Mutations in a minibinder against a DUF2147 protein

The target was a DUF2147 domain-containing protein from Hyphomicrobiales.

Target sequence: MNRRTSFLLAFPLAAAPGLAEASELAGVWARGDGKARVLVEQCGDDLCATNVWVRPGTRNERVGDTLVMDVDPVGPSRYEGRARDVRRGLTYSMEISLDGAAMETRGCILGKLICRSANWTSLN

Starting binder sequence: MESKELREEKEKYLKILEKYFASFGEDLDPNKDVEVSDDEIKMTVGNVVMRFYKNSSGGVTLTIKKEEV

This is the structural model for those sequences.
């Protein structure tokens, strides 16, 4: 009758695998051209940017389009690595910088010889 | 002619660029932005001029010039 010792389920609820150094990138972002909004969230060891909204009439994007990003920090609020466009099967280099609620992404192909930049605003 | 290898490499890069621009919601117009010949592709993207040509080793060389505009 002396085994009333409380069971200690002091389980730290660290079930969030989102402790990657890129957590400031997570959230919902609106692209500056007004054509897309993406949710950025952890996906495995990577980040996924998934279109959650696409402006009606946009031809080259769909809701559900996903960019899988394998990026590492390279400075304060700066990240570099690779991105994979899942539907198109295209991989390109990715550079990301944050400044408050603003994000700039720069995707490059052909060894960074051709680059395109996009600006994003946090919707959180 | 060995230009088949060059042609295949040129077409591969053109396809990659079309997919890349489409990924950003843009169209690449090969009749305006890309000049294709048997020996060279010249591609102009903003202020960047790219040239693909066959090198002496049998591979494809890419040169890039960024223009001040």
């Amino acid at each position: 009758m002396n085994r009333r010792t409380s069971f200690l389920l002091a389980f730290p609820l660290a079930a969030a695998p989102g402790l990657a150094e890129a957590s400031e990138l997570a959230g919902v972002w609106a692209r500056g051209d007004g054509k897309a909004r993406v949710l950025v969230e952890q996906c495995g060891d990577d980040l996924c940017a998934t279109n959650v909204w696409v402006r009606p009439g946009t031809r080259n994007e769909r809701v559900g389009d996903t960019l899988v990003m394998d990026v590492d920090p390279v400075g304060p609020s700066r990240y570099e690595g690779r991105a994979r466009d899942v539907r198109r099967g295209l991989t390109y280099s990715m550079e990301i910088s944050l400044d408050g609620a603003a994000m700039e992404t720069r995707g490059c192909i052909l060894g960074k010889l051709i680059c395109r930049s996009a600006n994003w605003t946090s919707l959180n | 002619m060995e230009s088949k290898e060059l042609r295949e490499e040129k077409e591969k890069y053109l396809k990659i660029l079309e997919k890349y621009f489409a990924s950003f919601g843009e169209d690449l117009d090969p009749n305006k932005d890309v000049e294709v010949s048997d020996d060279e592709i010249k591609m102009t993207v903003g202020n960047v001029v790219m040239r693909f040509y066959k090198n002496s080793s049998g591979g494809v060389t890419l040169t890039i010039k960024k223009e001040e505009v």

All structures and outcomes here were computed predictions, and none was checked by experiment.

With S23E and M50V, the first trial, the binder was predicted to bind far less tightly than the start, which remained the current lead. In the first helix, binder S23 had hydrogen-bonded to target D85, while M50, in the third strand, had rested on target I114. The variant could not be placed reliably. Glutamate may have repelled D85, but either mutation could have been responsible.

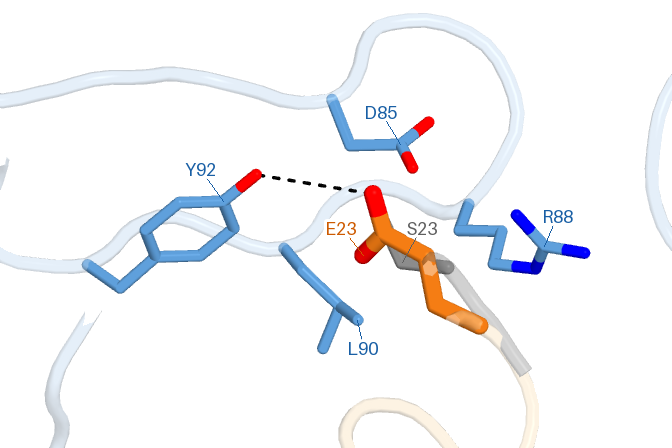
S23E is shown near target D85, R88 and Y92, with the old side chain gray, the new one orange and target residues blue. Throughout, dashed lines are the polar contacts of just the one model drawn; the text follows the consensus of the predictions, so the two can differ.

The next trial evaluated Y20N, and predicted binding was much weaker. The binder's helical Y20 had lain against target L90, Y92, G107, I109 and R116, hydrogen-bonding to the backbone of G107 and R116. Asparagine gave no dependable pose, probably being too small and polar for this largely hydrophobic patch.

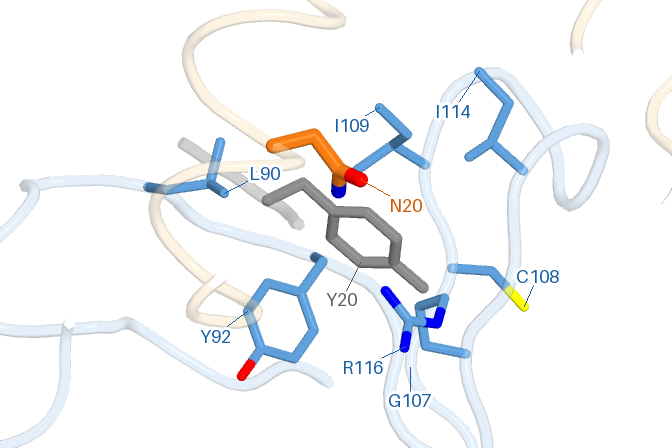
Y20N is shown among target L90, Y92, I109 and R116.

Incorporating I16M and Y20E sharply reduced predicted affinity. Binder I16, a helical turn from Y20, had only grazed target L90 and I109. The new contacts were uncertain, but a charge in the patch around position 20 seemed the likelier cause.

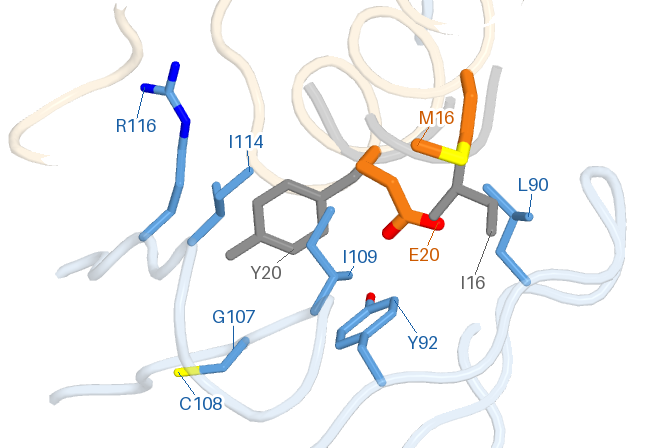
Y20E and I16M are shown near target L90, Y92 and I109.

Y13L weakened the computed affinity. The binder's Y13, earlier in the helix, had leaned on target L110. Leucine is also hydrophobic but may have lacked the ring's reach, though no trustworthy pose was available to show this.

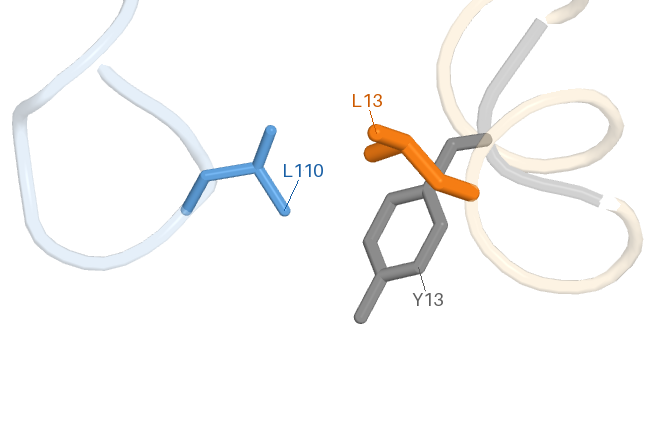
Y13L is shown beside target L110.

With F21N and L62A, the binder was expected to hold the target far less tightly. Its helical F21 had packed against target R116, whereas L62, in the fourth strand, had made no lasting target contact. The pose became uncertain, perhaps through loss of the ring, a loosened binder core, or both.

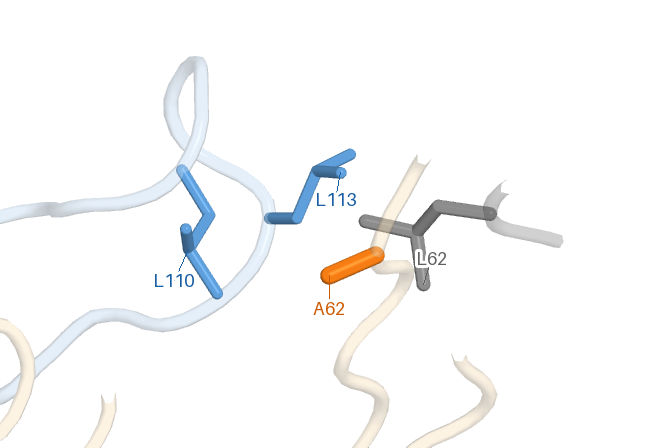
L62A is overlaid on the earlier pose, with target L110 and L113.

Y20I and S23H were evaluated together, and modelled binding was much weaker. They removed the tyrosine's hydrogen bonds to the target backbone and the serine's to target D85, leaving no clear arrangement. Branched isoleucine or bulky histidine may have fitted poorly.

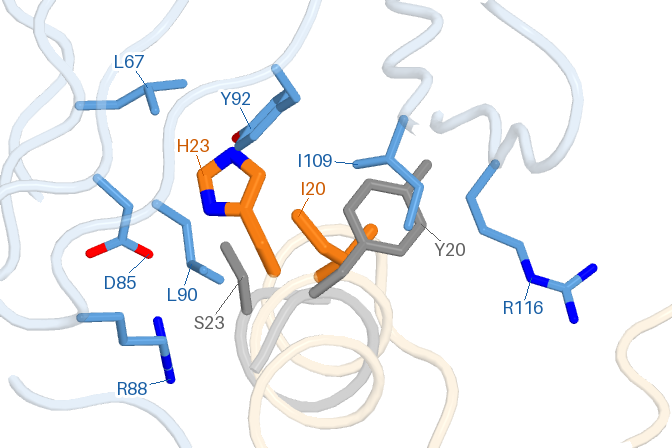
Y20I and S23H are shown near target D85, L90, Y92 and R116.

Introducing I64E reduced predicted affinity. Binder I64, in the fourth strand, had touched target L113. The new position was unresolved, but a carboxylate would be a poor partner for leucine.

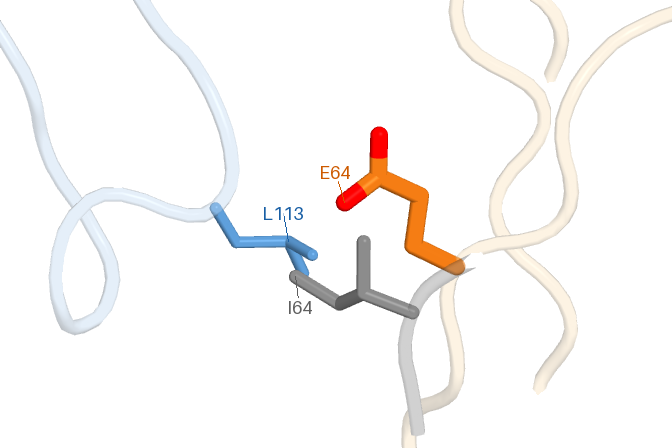
I64E is shown beside target L113.

F21P with V48L greatly weakened the computed affinity. Binder F21 had met target R116, and V48, in the third strand, had only brushed target L113. No reliable complex emerged. Proline both removes the ring and tends to break helices, making it the likelier cause, although it was not tested alone.

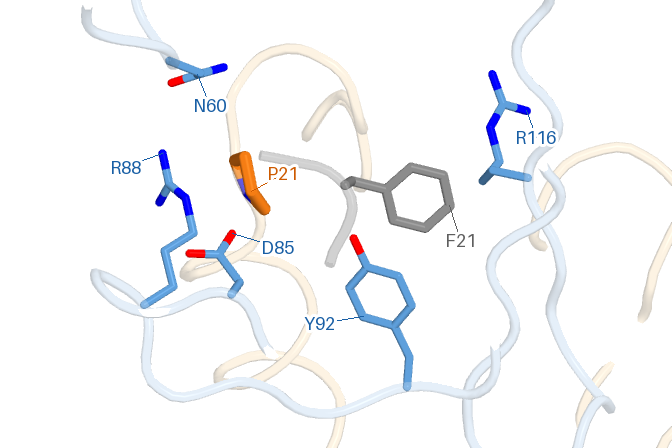
F21P is overlaid on the earlier pose, with target Y92 and R116.

With E8A and Y20N, the binder was predicted to bind far less tightly. Its helical E8 had no stable partner on the target, and the pose was again uncertain. Y20N alone had already caused a large loss, which E8A did not rescue.

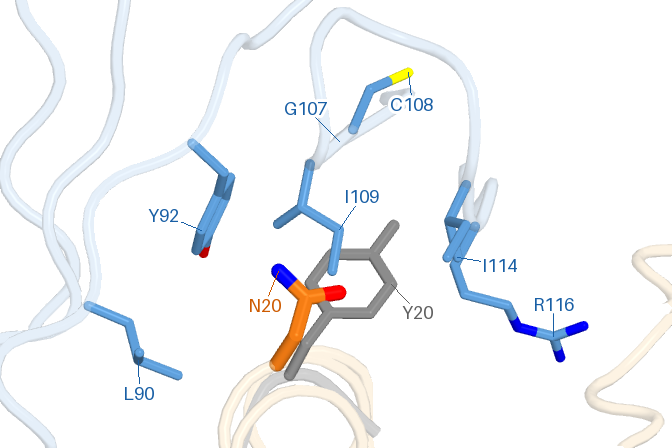
Y20N is shown with target L90, Y92, G107 and I109.

G25P was evaluated next, and predicted binding was much weaker. Binder G25, in the loop after the first helix, had merely skimmed target K35, N60 and E61, so its contacts hardly explained the loss. The variant had no settled pose, possibly because the loop needed a backbone shape that proline cannot adopt.

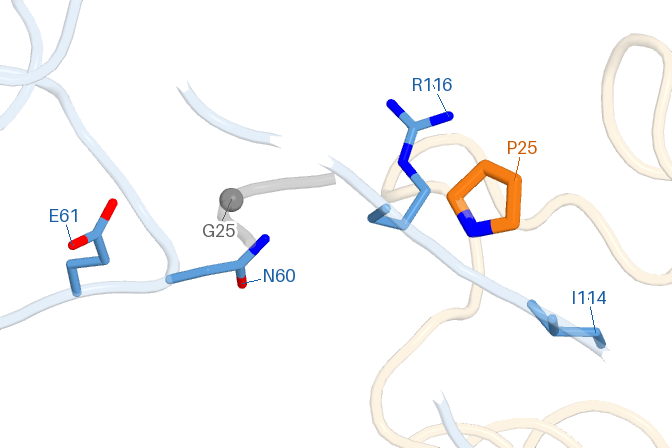
G25P is overlaid on the earlier pose, with target N60 and E61.

Incorporating F21Y and S23A left predicted affinity about the same, and neither was kept. Binder Y21 packed against target R116 as phenylalanine had, while A23 traded the hydrogen bond to target D85 for contact with target R88. That bond seemed dispensable, at least in this pairing.

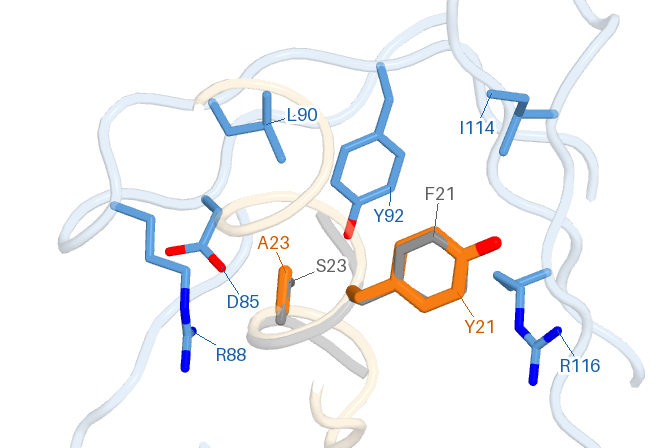
S23A and F21Y are shown near target D85, R88 and R116.

A22Q with I64W also left the computed affinity roughly as it was. The binder's helical Q22 kept alanine's contacts with target N60 and R88, and W64 stayed on target L113, joined by binder V48. The extra bulk appeared to be tolerated without benefit, and the start remained the current lead.

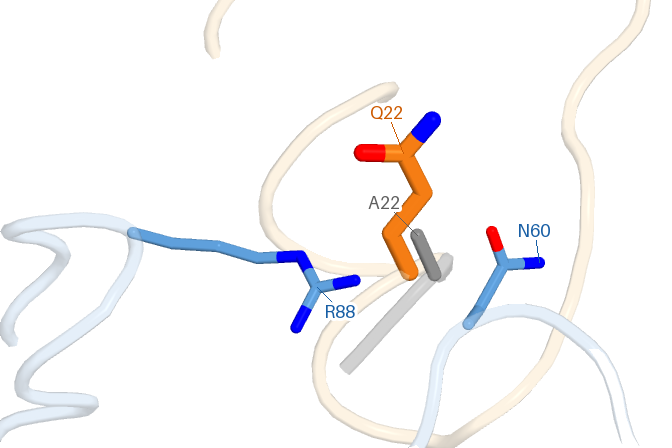
A22Q is shown beside target N60 and R88.

With F24L and F52G, the binder was expected to bind less tightly. Its F24, at the end of the helix, had lain on target Y92 and R116, while F52, in the third strand, had no consistent target contact. The new contacts could not be assigned. Leucine may have covered less surface, or glycine may have destabilized the binder's sheet.

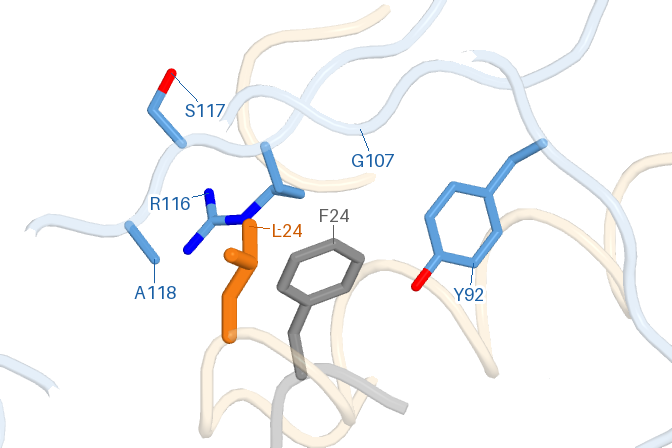
F24L is overlaid on the earlier pose, with target Y92 and R116.

Y20F and G25P were evaluated as a pair, and modelled binding was weaker than for the current lead. Phenylalanine kept the ring at binder position 20 but lacked the hydroxyl, and the pose was unreliable. Because G25P alone had cost more, proline was the probable liability, and phenylalanine may even have softened the loss.

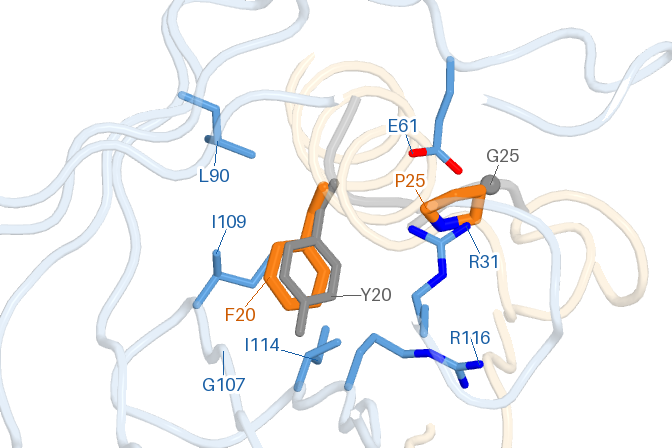
Y20F and G25P are shown near target E61, L90, I109 and R116.

Incorporating K19D and Y20M raised predicted affinity, and this variant became the current lead. The binder's helical K19 had scarcely reached target R88 and L90, whereas D19 sat against R88. M20 gave up tyrosine's hydrogen bonds but kept its packing partners and added target C108, while binder F24 gained target S117. A flexible, nonpolar side chain may have suited the patch, and an acid the arginine, but this trial did not separate them.

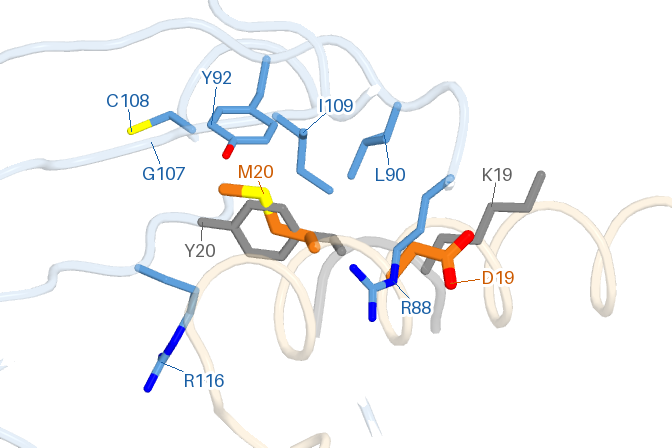
Y20M and K19D are shown among target R88, L90, Y92 and C108.

G46D improved the computed affinity further and was carried forward. Glycine in this binder loop had made no steady contact, but aspartate formed a salt bridge with target R116. Binder E26, V45 and V48 also gained packing against target R116, I114 and L113, respectively, suggesting that the charge pair drew this region closer.

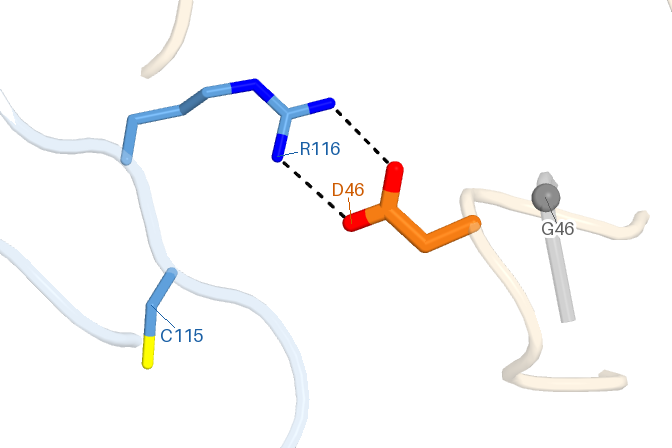
G46D is shown beside target C115 and R116.

With M20F and K32V, the binder was predicted to bind more tightly, and it became the current lead. In the preceding design, binder M20 had touched target L90, Y92, I109, I114, C115 and R116. F20 kept these and added G107 and C108. Binder N31 gained a hydrogen bond to target R116, while Y13 and L17 lost their contacts with target L110 and I114. Loop position 32 had no steady target contact before or after, so fuller packing by the ring was the likelier explanation, though it was not isolated.

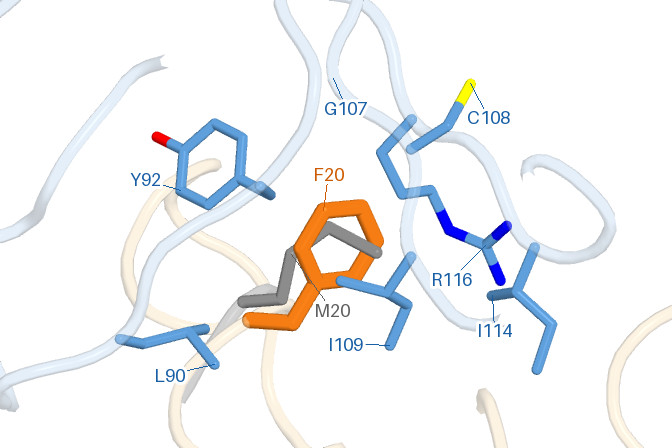
M20F is shown among target L90, Y92, G107, C108 and I109.

D19K was then evaluated, and predicted binding was about as strong as for the current lead, so D19 stayed. Aspartate had formed a salt bridge with target R88. Lysine lost it but lay against target R88 and L90, and binder A22 gained contact with R88. This suggested that the earlier gain from K19D and Y20M owed more to position 20.

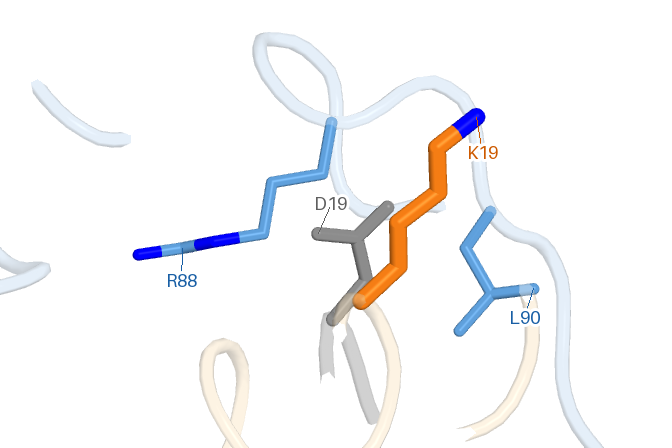
D19K is shown beside target R88 and L90.

The best design overall carried K19D, Y20F, K32V and G46D, and was predicted to bind far more strongly than the start.

Final binder sequence: MESKELREEKEKYLKILEDFFASFGEDLDPNVDVEVSDDEIKMTVDNVVMRFYKNSSGGVTLTIKKEEV

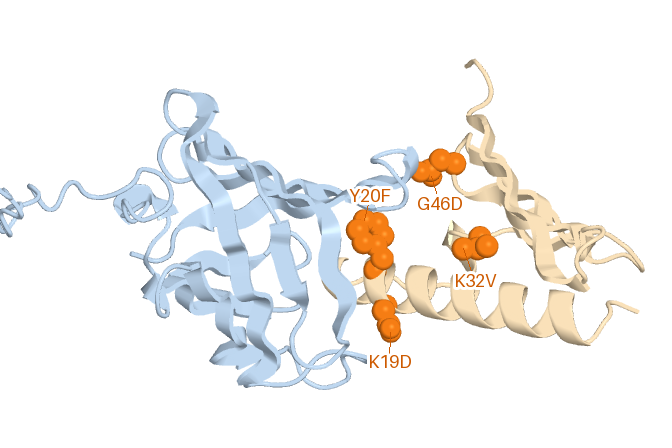
The final complex is shown with the target pale blue, the binder pale orange and side chains that differ from the start as orange spheres.

The predictions favored a large, nonpolar side chain at binder position 20, against the target patch around L90, Y92, G107, C108 and I109. Phenylalanine appeared to suit it best and methionine also served, while every variant with asparagine, glutamate or isoleucine there fared much worse. They also favored surrounding target R116 with aromatic rings at binder positions 21 and 24 and acids at 26 and 46, with D46 supported by a single mutation. Hydrophobic strand residues at binder positions 45, 48, 50 and 64 covered target L110, L113 and I114.

Binder position 19 accepted either charge, and 22 accepted glutamine. Position 23 tolerated serine or alanine, with larger residues tried only in unfavorable pairs. The predictions argued against proline at 25, glutamate at 64 and, in the starting design, leucine at 13. Less certainly, because the mutations came in pairs, they argued against removing the rings at 21 and 24 or shrinking the binder's strand residues M50, F52 and L62.